The target is an Lrp/AsnC family transcriptional regulator from unclassified Candidatus Bathyarchaeota, possibly a single domain of it.

Target sequence: MKVSVYILIQTKIGEAWNVAKKVIEMKGVKMAHAVTGIYDVIAYAELDTLEEIKNLITELHTLKGVEKTHTAVSF

Starting antibody Fv, numbered sequentially along each chain: VH: QVQLQESGPGLVKPSQTLSLTCSFSGFSLDDSSYSVGWIRQPSGKGLEWLAHIGRSGTTYYNPSLKSRLTISKDTSKNQVSLKITSVTAADTAVYFCARFRLAYYKIDDWGQGTLVTVSS VL: DIQMTQSTSSLSASVGDRVTITCRASQDIDDGLSWYQQKPGKAVKLLIYYATNLQSGVPSRFSGSGSGTDYTLTISSLQQEDFATYFCLQTGFDESTFGQGTKLEIK

Modelled complex:
């Protein structure tokens, strides 16, 4: 059974498109879009385990231009 | 035990198209954050990145060579292919297939390389 | 377009020496730099990624340092198996650029 997560990302000014392009390549990510508002990128991912979600969040924090992330696990 | 193996023609005549195939095992493009790509090295010279492709199918090319390069994947066969059109003697090199982890800014596994010679 | 310069193309050293190899970027690359070892007949080996992180399985005598435009690979006590060519690589979003390499030879 897949676990669904939404990931809300704040980026450095001017980096939203570059961050979205890298996030879509990450394991389990189905969509990643540069958006308007208080967040700069919204991503949706489906993964098999909570450990895989932890690994995805860890990987996101290694990306240049990523400042903050917030994760929402879907019911 | 990640492995990447290059396959190519060995000898190509000028003006022809060079075709290379990378077969890899120990990971899948569909089920990973990895990309696979190509790097070349002329004899006695440095390394030159050519292209890479990831799970989304988005392609990245060296800008100086982009007009002559095509990278593609066959995920079900764990293969990535590169074509270089209109080759000249300058394309004589050892060609490496490699696994890229872009989020960590690294190329963590390389094939042994295959020599391609462009000669009349 | 980002250029990577390794100012020394060849370096002679003895076993036991401390060796430094430098790499300079034409612009700030924000630690997006990695170091590679190449020996004839062997697959290229990743040593250091993201400027300072030691790759799993690489001996601790290897270390990376620097930031911005200036980066250094250090071998703290040179071993016989360390004679090789060393490359830096910068990786951006759309492209990657290698330095020209530094060959480390027996003195």
């Amino acid at each position: 059974m897949k676990v669904s997560v939404y990931i809300l990302i704040q980026t450095k000014i001017g980096e939203a498109w570059n961050v979205a392009k890298k996030v879509i390549e990450m394991k389990g990510v189905k969509m990643a879009h540069a958006v308007t508002g208080i967040y700069d990128v919204i991503a949706y991912a489906e993964l098999d385990t909570l450990e895989e979600i932890k690994n995805l969040i860890t990987e996101l924090h290694t990306l240049k231009g990523v400042e903050k992330t917030h994760t929402a696990v879907s019911f | 035990q990640v492995q990447l193996q290059e396959s190519g023609p060995g000898l190509v005549k000028p003006s022809q198209t060079l075709s290379l195939t990378c077969s890899f095992s120990g990971f899948s493009l569909d089920d990973s954050s990895y990309s696979v790509g190509w790097i070349r090295q002329p004899s006695g010279k440095g390394l030159e990145w050519l292209a890479h492709i990831g799970r989304s199918g988005t392609t990245y090319y060296n800008p100086s060579l982009k007009s002559r390069l095509t990278i593609s994947k066959d995920t079900s066969k764990n293969q990535v292919s590169l074509k270089i059109t209109s080759v000249t003697a300058a394309d004589t090199a050892v060609y490496f297939c490699a696994r890229f982890r872009l989020a960590y800014y690294k190329i963590d596994d390389w094939g042994q390389g295959t020599l391609v010679t462009v000669s009349s | 377009d980002i250029q990577m310069t390794q100012s020394t193309s060849s370096l002679s050293a003895s076993v036991g020496d401390r060796v430094t190899i430098t790499c300079r970027a034409s612009q700030d690359i924000d630690d997006g730099l990695s170091w590679y070892q190449q020996k004839p007949g062997k697959a290229v080996k990743l040593l250091i990624y993201y400027a300072t992180n030691l790759q799993s399985g690489v001996p601790s005598r290897f270390s990376g340092s620097g930031s911005g435009t200036d980066y250094t690979l250090t071998i703290s006590s040179l071993q016989q198996e360390d004679f090789a060519t060393y490359f830096c690589l910068q990786t951006g979003f759309d492209e990657s650029t290698f330095g020209q390499g530094t060959k480390l030879e027996i003195k």

All structures and effects described here come from computational prediction, not measurement.

## Trial 1

VH S56→A, in CDR-H2, ranks higher than the starting design. Alanine gives up the serine's side-chain hydrogen bond to target E25 but keeps the backbone bond to it and the packing against target I24. Nearby, VH R55 and T58 gain hydrogen bonds with E25, while VH A103 loses one to target T62. The smaller side chain may let the loop settle more closely against this helix. The mutant becomes the baseline.

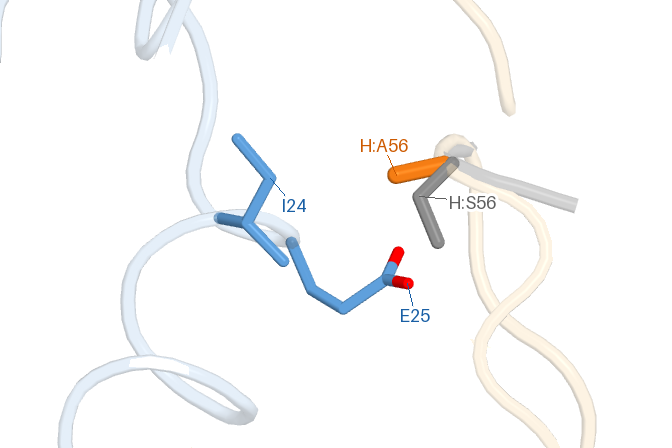
VH S56→A beside target I24 and E25, with the old side chain in gray, the new one in orange and target residues in blue. In every panel, a dashed line is a polar contact in that particular model; the text follows the consensus of the predictions, so the two can differ.

## Trial 2

With VH R55→V and VH G57→A, computed binding goes down sharply, and no reliable pose emerges. In the baseline, R55 hydrogen-bonds to the backbone of target I24, E25, M26 and V29, where a helix runs into a loop. Valine cannot supply these bonds, which is a likely cause, although a methyl group at VH 57 could also strain CDR-H2. Neither mutation is kept.

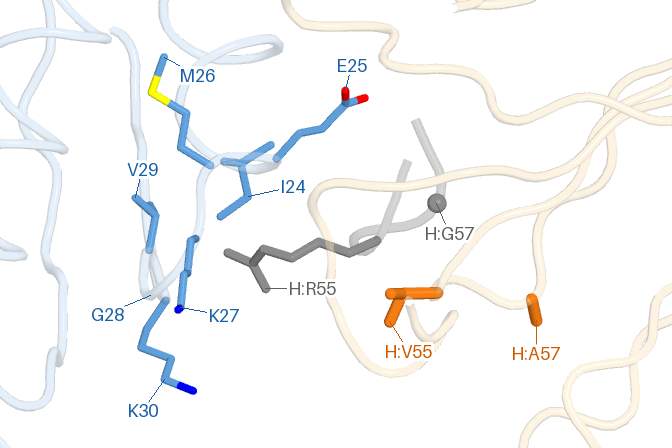
VH R55→V and G57→A near target I24 through K30.

## Trial 3

The pairing of VH R101→K in CDR-H3 with VL F93→Y in CDR-L3 is predicted to be beneficial. Lysine preserves the salt bridge to target E59. Tyrosine retains the contacts with target N18 and K22, adds packing against E15, K64 and G65, and hydrogen-bonds to the G65 backbone, which a phenylalanine side chain cannot do. This trial does not separate the two contributions, and both mutations enter the baseline.

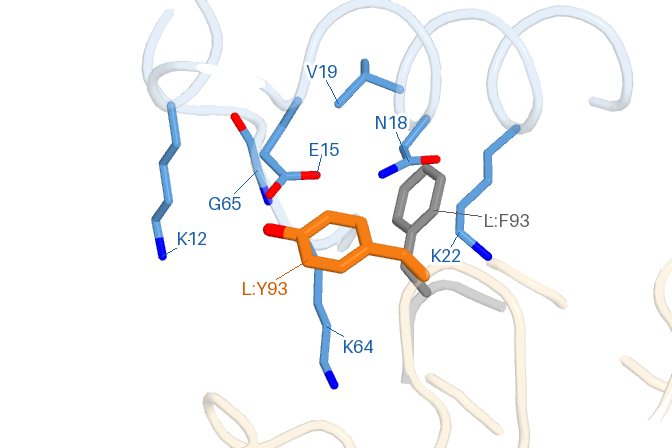
VL F93→Y among target residues including E15, N18, K22, K64 and G65.

## Trial 4

Adding VH T59→D and VL G92→Y gives a design that ranks better. VL Y92 packs against target K64, which the glycine only grazed; an aromatic ring suits the long aliphatic stem of lysine. VH D59 has no stable target contact. Elsewhere, VL D94 gains a salt bridge to target K22 and VH Y104 packs on target E59, while VH L102 and Y105 lose some packing. Both mutations are carried forward.

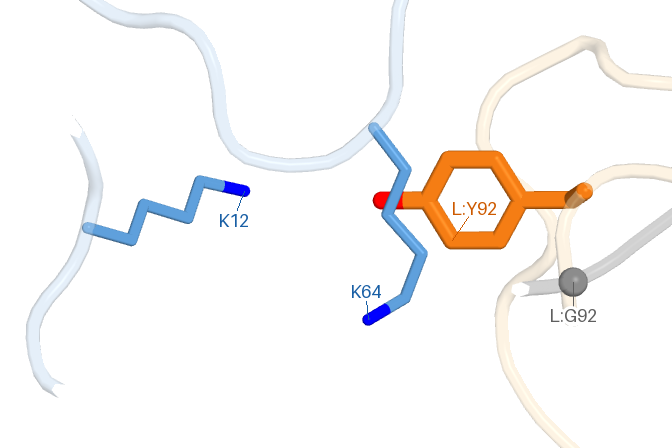
VL G92→Y beside target K12 and K64.

## Trial 5

VL D31→N together with VL S96→P ranks lower. Neither position, in CDR-L1 and CDR-L3 respectively, holds the target before or after, so any effect is presumably indirect. Contacts shift around target T62, which loses its hydrogen bond from the VH Y104 backbone and its packing with VL Y50 but gains a bond from VH A103. The baseline stays.

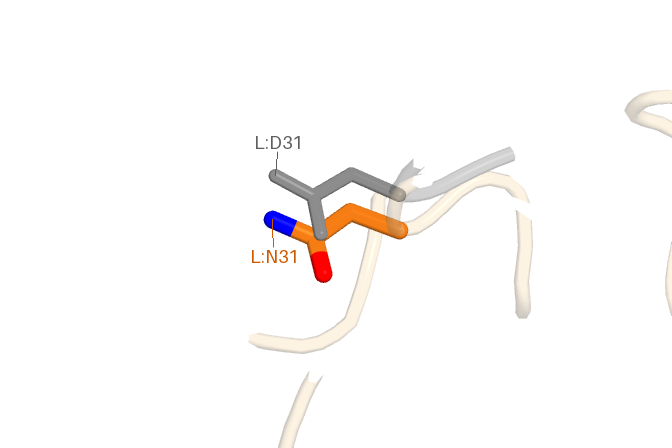
VL D31→N, with no target residue close enough to draw.

## Trial 6

VH G54→R is predicted to be severely damaging, leaving no trustworthy model of the complex. The glycine sits next to VH R55 and only brushes target E25. Although arginine could in principle pair with that glutamate, its bulk probably does not fit, or the loop needs glycine's backbone freedom. The mutation is dropped.

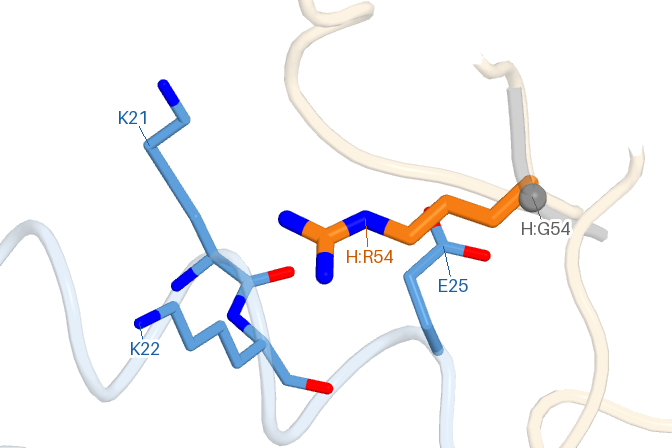
VH G54→R laid onto the baseline pose, near target K21, K22 and E25.

## Trial 7

The combination of VH D30→S and the reversion VH D59→T is predicted to be neutral. Position 30, in CDR-H1, has no lasting target contact with either side chain, and the restored threonine only skims target K21. Neither acidic group appears to be doing much at the interface, and the baseline is unchanged.

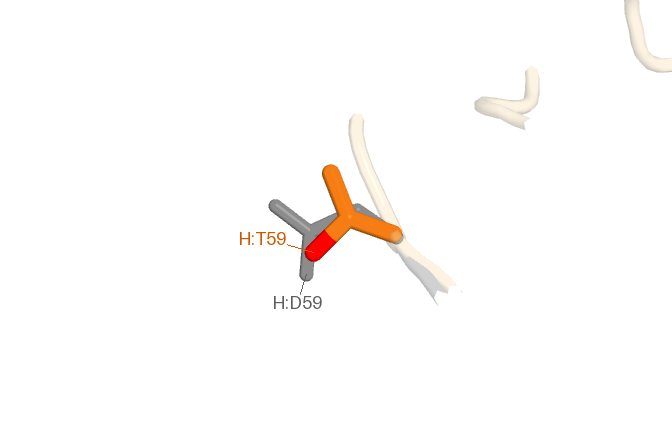
VH D59→T, with no target residue within drawing range.

## Trial 8

On its own, VH D59→T ranks about level with the baseline. Neither residue engages the target steadily here. Since the aspartate is dispensable, the gain in trial 4 most likely comes from VL Y92. The baseline keeps D59.

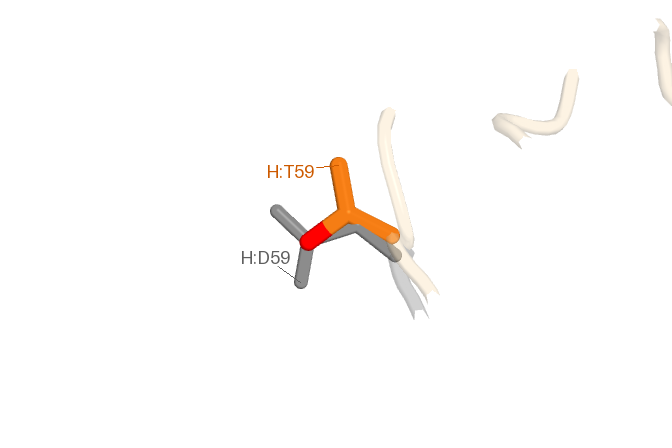
VH D59→T, shown without target residues because none lies close enough.

## Trial 9

VH K101→Y with VH Y105→L, both in CDR-H3, is predicted to be deleterious. Y101 still packs on and hydrogen-bonds to target E59, but the charge pairing is gone. L105 loses the tyrosine's packing on target T62 and its hydrogen bonds to the T62 and K64 backbone, as expected of a shorter side chain with no hydroxyl. Either loss could explain the result, and the pair is discarded.

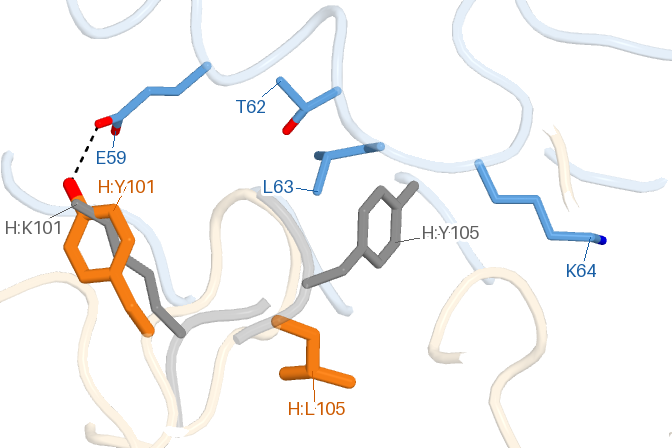
VH K101→Y and Y105→L near target E59, T62, L63 and K64.

## Trial 10

VL D31→N alone is predicted to be tolerated, with essentially no change in rank. Neither the acid nor the amide forms a steady target contact, so this mutation by itself does not account for the decline in trial 5. It is not adopted.

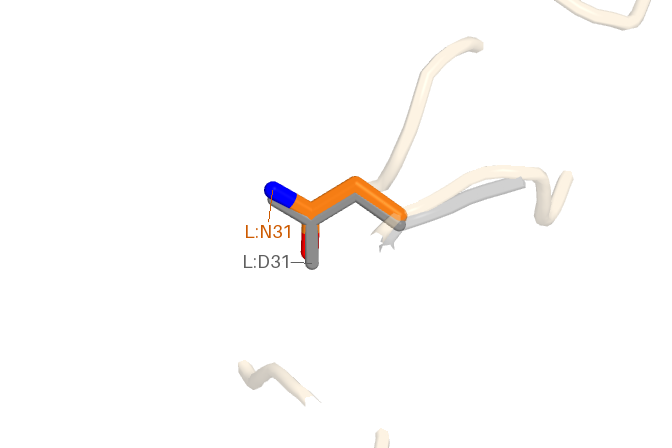
VL D31→N, with no target residue near enough to show.

## Trial 11

Computed binding goes down with VH S33→D and VH A103→S. In CDR-H1, D33 packs on target M26 but loses the serine's hydrogen bond to the target K27 backbone, and it places a negative charge near target E59. S103 adds hydrogen bonds to E59 and target T62, while VH Y104 loses its hold on T62. Charge repulsion is a plausible cause, though it is not isolated. Both are set aside.

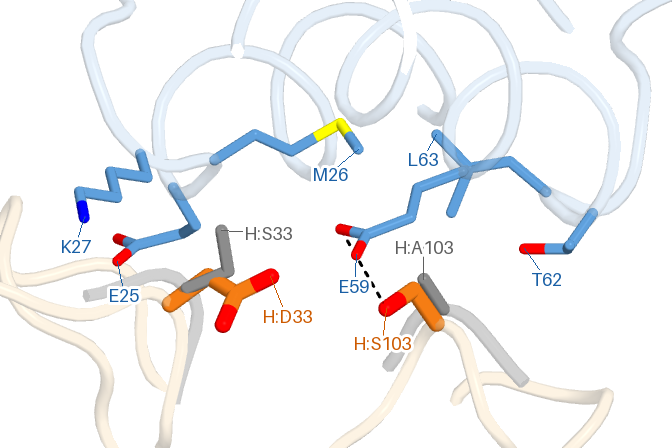
VH S33→D and A103→S near target M26, K27, E59 and T62.

## Trial 12

VL S96→P by itself leaves computed binding about the same. The position remains without a stable target contact, and the only addition is packing between VH S33 and target M26. Both mutations from trial 5 are thus tolerated singly, and the contacts do not clearly explain why the pair ranks lower. The baseline retains serine.

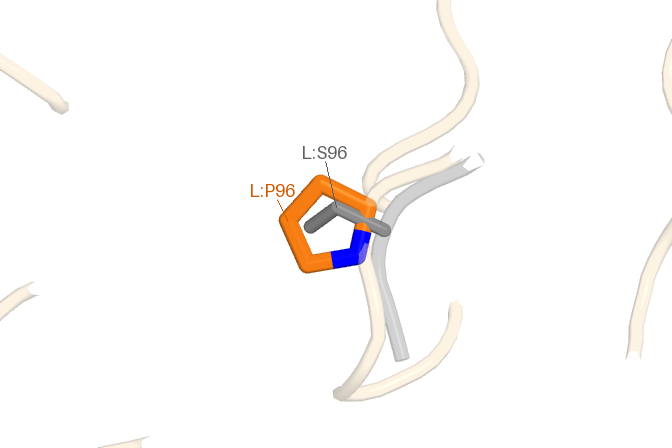
VL S96→P, with no target residue close enough to appear.

## Trial 13

A variant carrying VH Y104→E and VL Y93→P ranks far worse. VH Y104 packs on target E59 and T62, whereas glutamate makes no steady contact and may be repelled by E59. VL P93 has a backbone hydrogen bond to target K22 but lacks the tyrosine's packing on target K64. VH Y105 and VL Y50 also lose contact with T62. With two rings removed at once, the cost cannot be assigned to either, and both tyrosines stay.

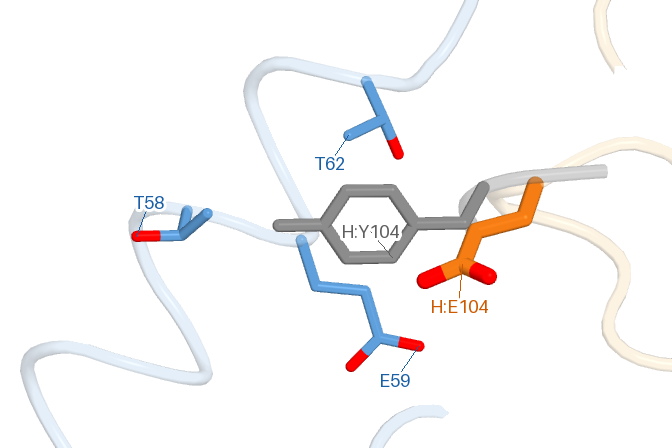
VH Y104→E beside target T58, E59 and T62.

## Trial 14

The reversion VH K101→R ranks lower. Both residues form a salt bridge with target E59, so charge alone does not explain the preference. A backbone hydrogen bond to target T62 moves from VH Y104 to A103, suggesting that the bulkier guanidinium group shifts CDR-H3. Lysine is retained, and may well contribute to the gain in trial 3.

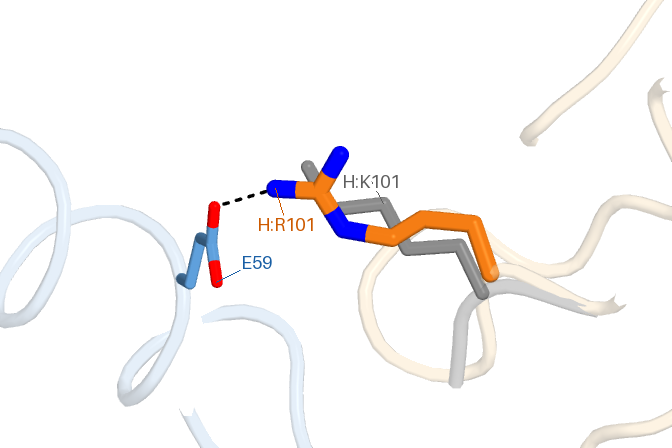
VH K101→R beside target E59.

## Trial 15

For VH R55→Y combined with VH Y105→Q, the predicted effect is strongly deleterious. Y55 keeps the packing and main-chain hydrogen bond to target E25 but loses all of the arginine's side-chain bonds to the target backbone. Q105 still bonds to the target T62 backbone, yet no longer packs there or reaches target K64. The result agrees with trial 2 in pointing to R55, although neither trial changes it alone. The baseline stands.

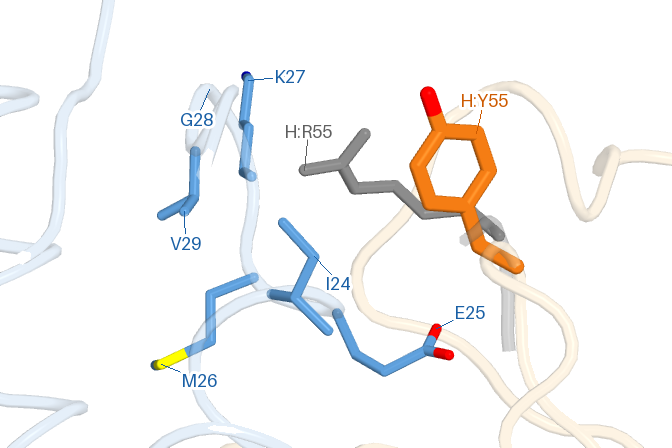
VH R55→Y near target I24 through V29.

## Trial 16

VH S32→L plus VH Y104→V ranks much lower, and the complex cannot be modelled with confidence. S32 lies at the edge of contact with target E25, M26 and K27, where leucine may be too large. Valine probably cannot cover target E59 and T62 as the tyrosine ring does. Either could be responsible, and neither is kept.

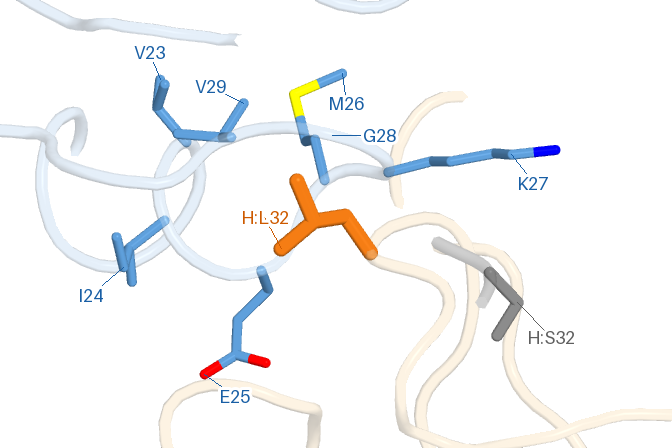
VH S32→L laid onto the baseline pose, near target V23 through V29.

## Trial 17

Taken alone, VH D30→S is predicted to be neutral. As in trial 7, neither side chain holds a target contact, so the charge at this position seems unimportant. The baseline is unchanged.

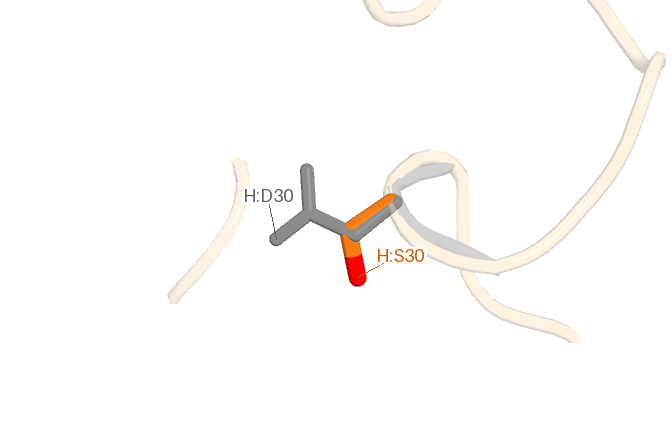
VH D30→S, with no target residue close enough to include.

## Final design and target preferences

The best design is the one from trial 4, carrying VH S56→A, T59→D and R101→K with VL G92→Y and F93→Y. It ranks far higher than the start, and its interface is predicted with confidence.

Final sequence: VH: QVQLQESGPGLVKPSQTLSLTCSFSGFSLDDSSYSVGWIRQPSGKGLEWLAHIGRAGTDYYNPSLKSRLTISKDTSKNQVSLKITSVTAADTAVYFCARFKLAYYKIDDWGQGTLVTVSS VL: DIQMTQSTSSLSASVGDRVTITCRASQDIDDGLSWYQQKPGKAVKLLIYYATNLQSGVPSRFSGSGSGTDYTLTISSLQQEDFATYFCLQTYYDESTFGQGTKLEIK

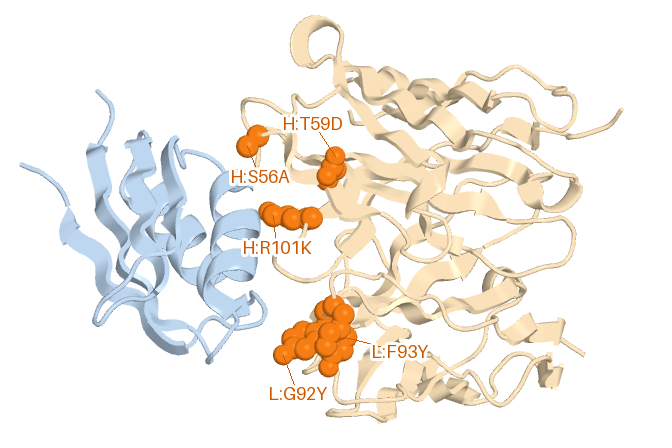
The final complex, with the target in pale blue, the binder in pale orange and side chains that differ from the start as orange spheres.

Around target I24 to V29, the predictions favor arginine at VH 55, whose guanidinium group can donate hydrogen bonds to the exposed backbone, flanked by glycine at VH 54 and alanine at VH 56. The backbone of VH 56 to 58 and the VH T58 side chain hold target E25, while VH S33 bonds to the target K27 backbone.

Around target E59, T62 and K64, they favor a positive charge at VH 101, with lysine ahead of arginine, and tyrosines at VH 104, VH 105, VL 92 and VL 93. These rings pack against the target, and VH Y105 also bonds to its backbone; in the final model both VL tyrosines rest on K64. VH D31 and VL D94 form salt bridges with target K27 and K22, and VL Y50 packs on T62, although no trial tests these positions.

The predictions argue against bulk at VH 54 and, on evidence from paired mutations only, against replacing VH R55, removing the interface tyrosines or placing acidic side chains near target E59. VH 30, VH 59, VL 31 and VL 96 each tolerate the single substitution tried, but individually neutral mutations can still rank lower when combined.